Designing an antibody against a Vibrio helix-turn-helix protein

A site that spans helices and loops poses a mixed chemical problem. Its nonpolar side chains offer surface to bury, but its charges and exposed backbone groups need new partners once water is displaced. Here the target was a helix-turn-helix domain protein from Vibrio, possibly just one domain of it, and the binder was an antibody Fv. All structures and effects described here were computed, and none rests on a binding measurement.

Target sequence: MITIGERIKAARKAANLTVCDMLIPMGVSRSTYTAIERGKSDIKVTQLLKIADITNASFTYLATGEGYSSSQVSMINTLINNTMCGLSQIHTEVNKA

Starting binder: VH: EVQLVESGGGLVQPGGSLRLSCAASGFTLSDYSSHWVRQAPGKGLEWVASIREFSGFISYADSVKGRFTISADTSKNTAYLQMNSLRAEDTAVYYCARAVRVPIGSISILVMDYWGQGTLVTVSS VL: DIQMTQSPSSLSASVGDRVTITCRASQSSIYNYVAWYQQKPGKAPKLLIYSNSNLASGVPSRFSGSRSGTDFTLTISSLQPEDFATYYCQQDFDSSIWTFGQGTKVELK

Predicted starting complex, target first:
Amino acid sequence: MITIGERIKAARKAANLTVCDMLIPMGVSRSTYTAIERGKSDIKVTQLLKIADITNASFTYLATGEGYSSSQVSMINTLINNTMCGLSQIHTEVNKA
Amino acid sequence: EVQLVESGGGLVQPGGSLRLSCAASGFTLSDYSSHWVRQAPGKGLEWVASIREFSGFISYADSVKGRFTISADTSKNTAYLQMNSLRAEDTAVYYCARAVRVPIGSISILVMDYWGQGTLVTVSS
Amino acid sequence: DIQMTQSPSSLSASVGDRVTITCRASQSSIYNYVAWYQQKPGKAPKLLIYSNSNLASGVPSRFSGSRSGTDFTLTISSLQPEDFATYYCQQDFDSSIWTFGQGTKVELK
């Protein structure tokens, strides 16, 4: 069973991205990001959502290592879209300051 | 009704600059990714630049990297393409498109489901 | 960096003909998914098919798509007058690069 950090690294490499490419969108230092990939640091849900967005990896695959049926995918997409809309609203409000 | 309306095209001399706008209506721009695709006269489609909806991740085609800048203003529901150091080969109709994320097992793909009408940029002496 | 090669570059056909357009990826990938777009002169492209075989909303059932290895096929089972257009395949295999085929022009014979 590969770890969440190993799945994150694999997703980044499959997307043909370097560690450097992740830093600005993630808003983290290189050391913080490499600690996430190595499993040396906990990852926030918002950080994992950003990684999924950047790499085109499924959030659920990154989080759990498992694929989903068509019906499960439909339900999960609804939840992700609702969550990303809520997080996008929070991000917008914070950036107004 | 989903709409994307490009503006800002025109005639410009080599080395000049233009800023293209893509005004979105009928949806919230930040819920999707925004893409610029160009088409030179009589030629095929060429992807130019993208900005991802949630992360703000930006990517550029090699042919425009360092010269073009994509951005979005969520308060105006508008995406932008700042084009600097323009060359004759940048002459094209520039389309903006939104992309929706479609999950497929362990990955998602981005699909350009709505396009604007395009704006013509001509770079000529 | 995957290249997408379309064939033929153009074809002439009559109303009612079965038309097949092929797009070939330069290499195999676990993420071999393509979209197909239709473009009429002076108009923006319109999405027809995504994920190789799924019809976009409002697209007639005479359009279909399939994949065999690195070959992706768009088929129009019975060509209609409104189907004379240029067709493009496209993939976003790489998160940072989007690749279009060169296009296939379908003309009235």

Numbering runs sequentially along each chain. Binder residues are labelled VH or VL, and all others are the target's. Each variant was compared with the parent sequence, the best design up to that point.

At the start, VH Arg52, Phe54, Ser55 and Arg101 surrounded the target's Asp53, near the end of a helix. VH Ser106 and Ser108 made backbone hydrogen bonds to the target loop that followed.

1. VH p.Phe57Tyr, VH p.Ser106Asp and VL p.Ser53Thr were combined, and predicted binding was weaker. VH Phe57 had rested on the target's Leu17, Pro25 and Ile54, and VH Ser106 had met its Ser58 and Tyr61; VL Ser53 had no steady partner. The variant could not be placed reliably on the target, and no single edit could be blamed.

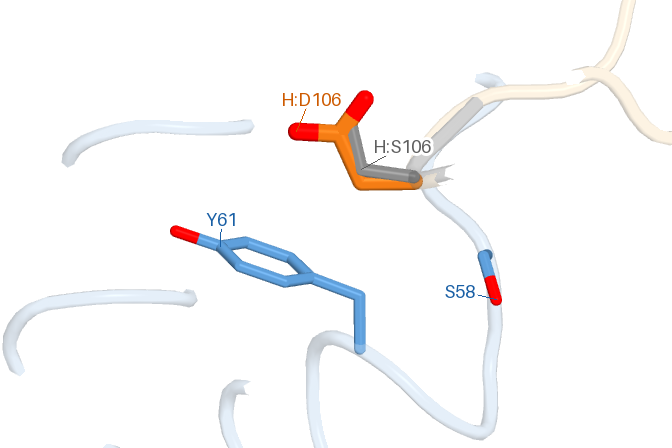
VH p.Ser106Asp on the parent's pose near target Ser58 and Tyr61, with old side chains gray, new ones orange and target residues blue. These views use one predicted model apiece and draw its polar contacts as dashes; the text follows the consensus of the predictions, so the two can differ.

2. With VH p.Ser55Ala, computed binding went down sharply. The serine had nestled against the target's Lys50, Asp53 and Ile54, hydrogen-bonding to Asp53 through both backbone and side chain. Alanine gave no dependable model, which suggested that the hydroxyl was an important partner for that aspartate.

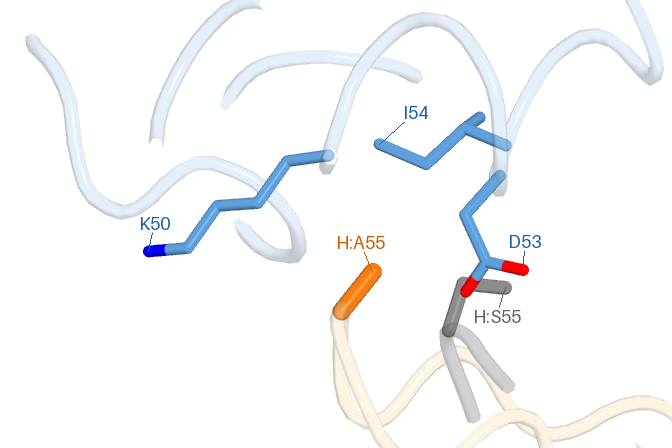
VH p.Ser55Ala beside target Lys50, Asp53 and Ile54.

3. VH p.Arg52Lys with VH p.Ser55Lys was predicted to destabilize the complex greatly. VH Arg52 had hydrogen-bonded to the target's Asp53 backbone and to its Asn56. Lysine keeps the charge but cannot spread its donors as widely, and it may have been too long to replace VH Ser55. The binding mode became uncertain, and the edits could not be separated.

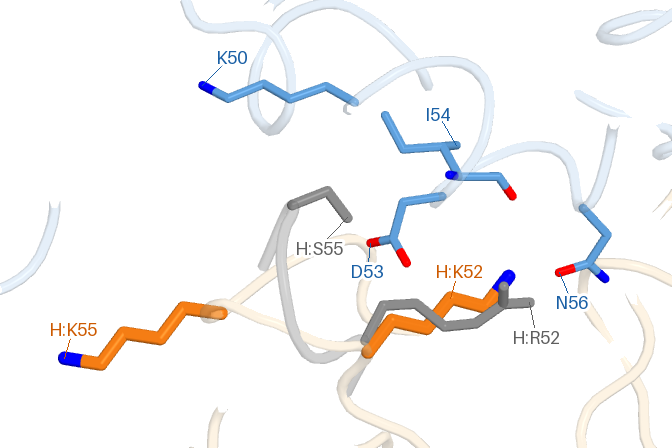
VH p.Arg52Lys and VH p.Ser55Lys on the parent's pose, with target Lys50, Asp53, Ile54 and Asn56.

4. For VH p.Phe54Ser, the predicted effect was strongly negative. The ring had lain across the target's Leu49, Lys50 and Asp53, and without it no clear arrangement emerged. Serine was probably too small and polar to cover that helical face.

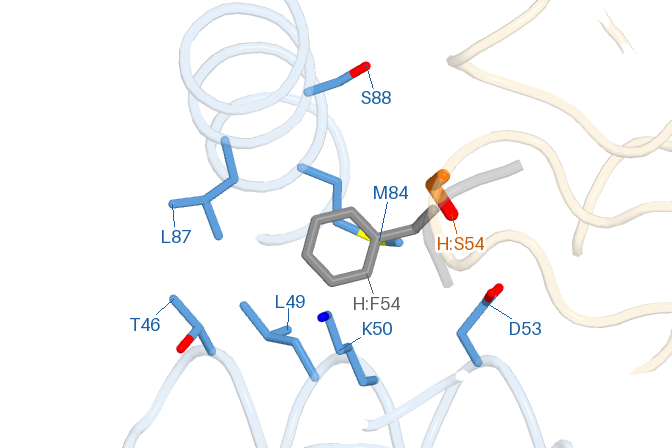
VH p.Phe54Ser on the parent's pose, with target residues including Leu49, Lys50 and Asp53.

5. Pairing VH p.Ser55Val with VH p.Phe57Trp made predicted binding much weaker. Valine removed the hydroxyl that had bonded to the target's Asp53, while tryptophan enlarged the ring facing its Leu17, Pro25 and Ile54. Either could have left the placement unresolved, though alanine had already shown VH position 55 to be sensitive.

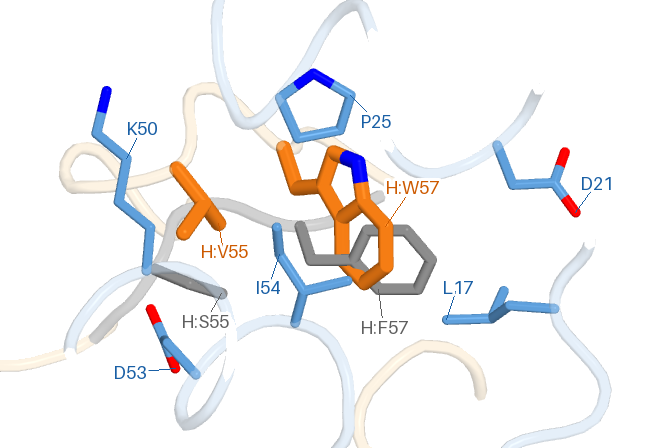
VH p.Ser55Val and VH p.Phe57Trp among target Leu17, Pro25, Asp53 and Ile54.

6. With VH p.Arg101Lys, computed binding went up. Lysine kept the salt bridge and the hydrogen bond to the backbone of the target's Asp53, and exchanged a bond to its Asn56 for one to its Ala52 backbone. The compact ammonium group may have fitted the carbonyls near the helix end better. VL Asp94 also settled against the target's Asn16. This variant became the parent sequence.

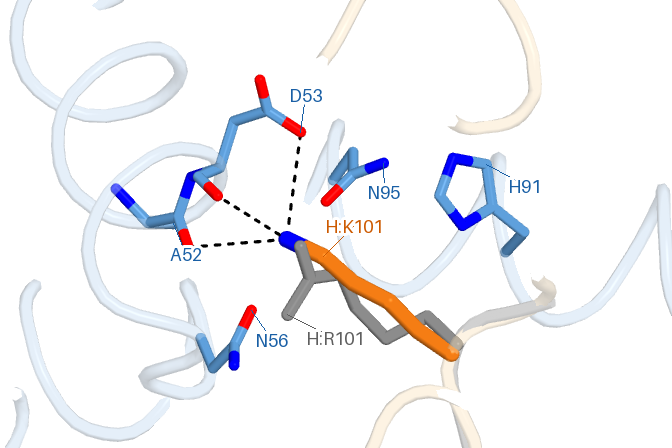
VH p.Arg101Lys on the variant's pose, with target Ala52, Asp53 and Asn56.

7. VH p.Phe57Tyr, VH p.Ser106Asn and VL p.Ser96Arg together were predicted to stabilize the complex. The binder shifted, and VH Tyr57 added the target's Asp21 to the old ring's contacts. VH Asn106 kept the backbone pairing with the target's Ser58, reached its Gly67 and Tyr68, and hydrogen-bonded to the Tyr68 backbone. VL Arg96 only grazed the target around Asn16. All three edits were carried forward, with the credit shared. Since tyrosine was acceptable here, the loss in variant 1 perhaps came from its companions.

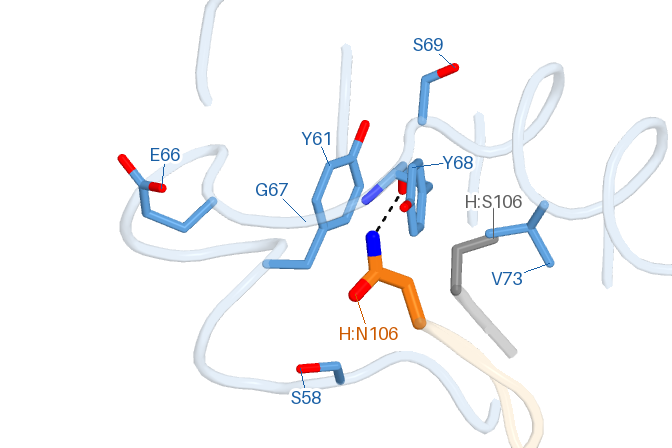
VH p.Ser106Asn on the variant's pose, with target Ser58, Tyr61, Gly67 and Tyr68.

8. The predicted effect of VH p.Gly56Asp was strongly negative. Glycine had merely brushed the target's Pro25, and the variant's position was unclear, so contacts explained little. The CDR-H2 loop may have needed a backbone shape that glycine adopts most easily.

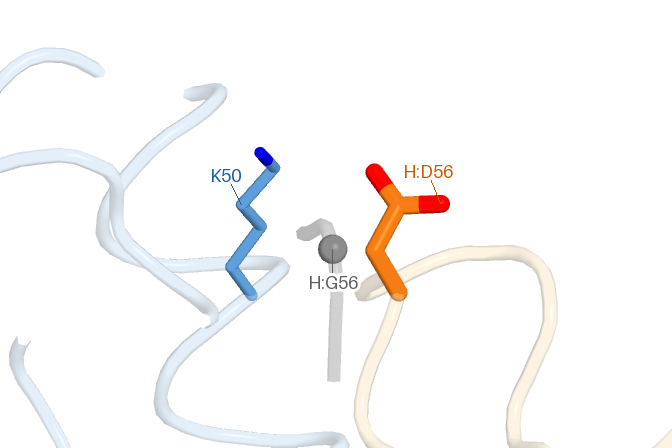
VH p.Gly56Asp near target Lys50.

9. VL p.Ile30Arg gave weaker predicted binding. Isoleucine had only skimmed the target's Ser74, whereas arginine leaned on its Ala14 and the binder moved. VH Asn106 lost its hold on the target's Gly67 and Tyr68, although VH Pro103 and Gly105 picked up Tyr68 and VL Arg96 gained Leu17. The new contacts apparently did not repay the rearrangement.

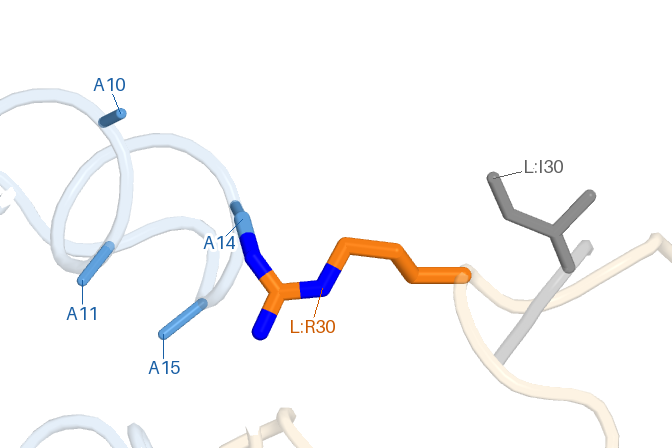
VL p.Ile30Arg on the variant's pose, with target Ala10, Ala11, Ala14 and Ala15.

10. After VH p.Tyr57Asn and VL p.Asn54Met, computed binding fell steeply. VH Tyr57 had covered the target's Leu17, Asp21, Pro25 and Ile54, while VL Asn54 had hardly reached its Met84. No trustworthy model resulted. Removing the ring from a largely nonpolar patch was the likelier cause, but was not tested alone here.

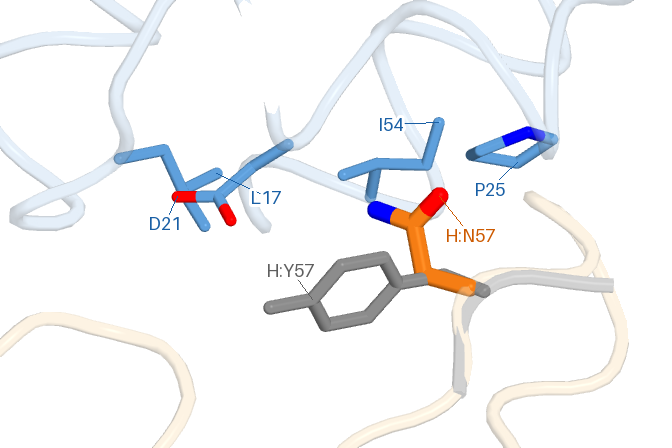
VH p.Tyr57Asn on the parent's pose, with target Leu17, Asp21, Pro25 and Ile54.

11. VH p.Gly56Leu, VH p.Tyr57Asn and VL p.Arg96Gln were predicted to destabilize the complex severely. The variant gave up the glycine, the ring over the target's Leu17 and Pro25, and a lightly engaged arginine. Its orientation was undetermined, echoing variants 8 and 10 without isolating a cause.

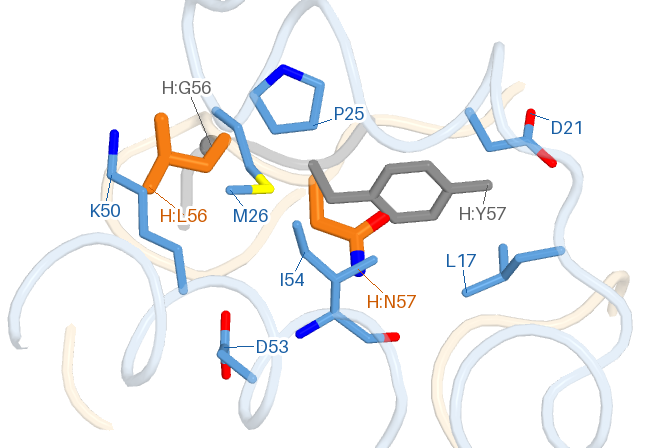
VH p.Gly56Leu and VH p.Tyr57Asn on the parent's pose, with target residues including Leu17, Pro25 and Ile54.

12. With VH p.Phe54Tyr, computed binding went down. The ring still lay on the target's Leu49, Lys50 and Asp53, but the binder shifted and VH Asn106 no longer rested against the target's Tyr68. The added hydroxyl gained no hydrogen bond and may have disturbed the fit, though less than losing the ring had.

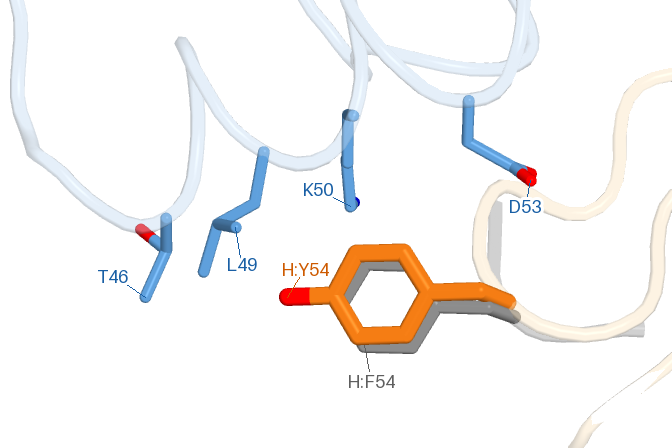
VH p.Phe54Tyr on the variant's pose, with target Thr46, Leu49, Lys50 and Asp53.

13. For VH p.Ser55Thr, predicted binding was far weaker. Threonine retained a hydroxyl that could in principle bond to the target's Asp53, yet the complex could not be modelled with confidence. Its extra methyl presumably crowded the space by the target's Lys50 and Ile54, so shape seemed to matter as well as polarity.

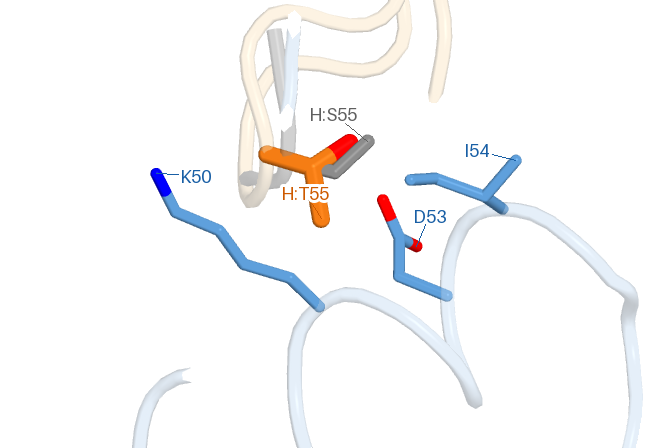
VH p.Ser55Thr on the parent's pose, with target Lys50, Asp53 and Ile54.

14. VH p.Ser55Tyr had a large negative predicted effect. No stable placement was found, and a hydroxyl at the far end of a ring was unlikely to reach the target's Asp53 as serine's had. Taken together, the replacements pointed to a tight niche for a small hydrogen-bond donor.

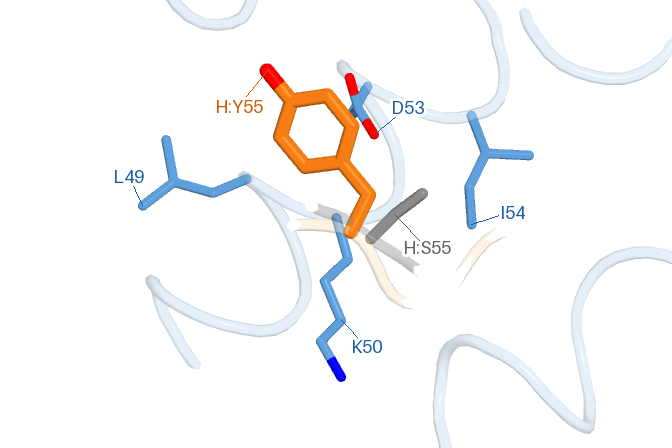
VH p.Ser55Tyr on the parent's pose, with target Leu49, Lys50, Asp53 and Ile54.

15. VH p.Ile104Leu made predicted binding stronger. Isoleucine had only glanced off the target's Val73 and Asn77, whereas leucine sat against its Ser70 and Val73. Moving the branch one carbon outward probably let the same nonpolar bulk reach the helix. VH Arg52 also gained contact with the target's Ile54, and the edit joined the parent sequence.

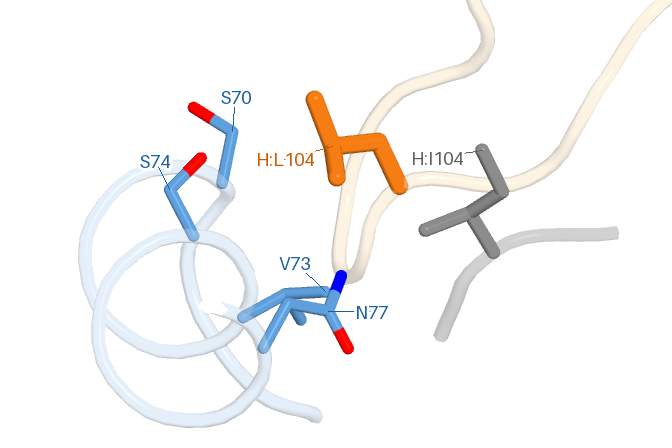
VH p.Ile104Leu beside target Ser70, Val73, Ser74 and Asn77.

16. With VH p.Tyr57Arg, computed binding dropped markedly. Arginine might have paired with the target's Asp21, but no convincing complex formed. This lone edit supported the inference that the target's Leu17, Pro25 and Ile54 favored a flat ring over a flexible, charged chain.

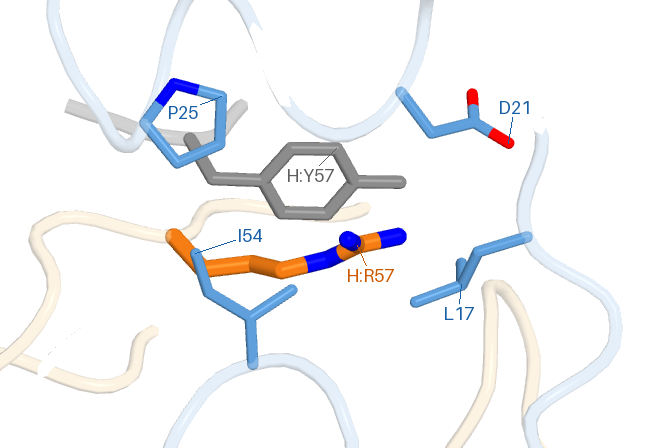
VH p.Tyr57Arg near target Leu17, Asp21, Pro25 and Ile54.

17. The predicted effect of VL p.Asp92Thr with VL p.Phe93Ser was positive. Neither residue at VL position 92 held a steady target contact. VL Phe93 had pressed on the target's Ala14 and Asn56, with a backbone hydrogen bond to the latter, while serine only brushed its Ala14 and Ala15. These contacts did not explain the gain, which might have come from how CDR-L3 settled. Both edits were kept.

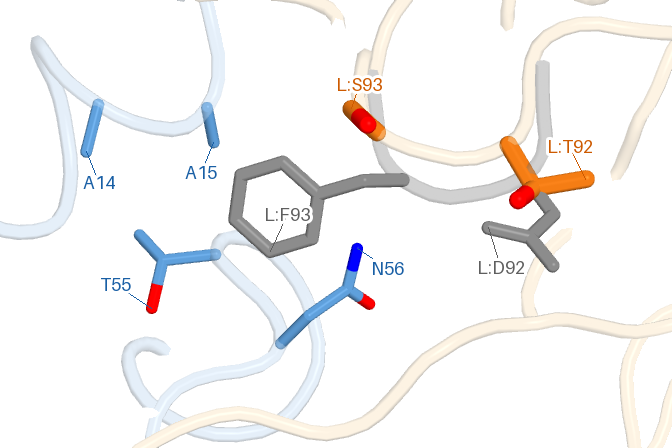
VL p.Asp92Thr and VL p.Phe93Ser near target Ala14, Ala15, Thr55 and Asn56.

Variant 17 was the best design overall, with a confidently modelled interface and far stronger predicted binding than the start. It carried VH p.Phe57Tyr, p.Arg101Lys, p.Ile104Leu and p.Ser106Asn, plus VL p.Asp92Thr, p.Phe93Ser and p.Ser96Arg.

Final binder: VH: EVQLVESGGGLVQPGGSLRLSCAASGFTLSDYSSHWVRQAPGKGLEWVASIREFSGYISYADSVKGRFTISADTSKNTAYLQMNSLRAEDTAVYYCARAVKVPLGNISILVMDYWGQGTLVTVSS VL: DIQMTQSPSSLSASVGDRVTITCRASQSSIYNYVAWYQQKPGKAPKLLIYSNSNLASGVPSRFSGSRSGTDFTLTISSLQPEDFATYYCQQTSDSRIWTFGQGTKVELK

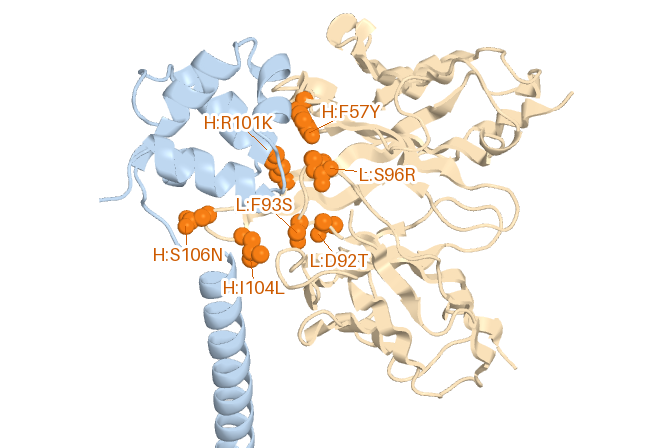
The final complex, with the target pale blue, the binder pale orange and side chains that differ from the start as orange spheres.

The predictions favored surrounding the target's Asp53 with well-fitted donors: serine at VH 55, lysine at VH 101, and the retained VH Arg52. Beside them, they favored phenylalanine at VH 54 on the target's Leu49 and Lys50, glycine at VH 56, and tyrosine or phenylalanine at VH 57 over its Leu17, Pro25 and Ile54.

Further along, the favored design paired the backbones of VH Ser108 and Asn106 with the target's Asn56 and Ser58, extended that asparagine to its Tyr68, and laid VH Leu104 on its Ser70 and Val73. VL Tyr31, Asp94, Ser95 and Arg96 supplied hydrogen bonds around the target's Asn16, although their individual worth was not tested.

The predictions argued against every tested replacement of VH Ser55, Gly56 or Phe54, against losing the ring at VH 57, and against arginine at VL 30. Near the target's Asp53, even an added methyl or hydroxyl weakened predicted binding.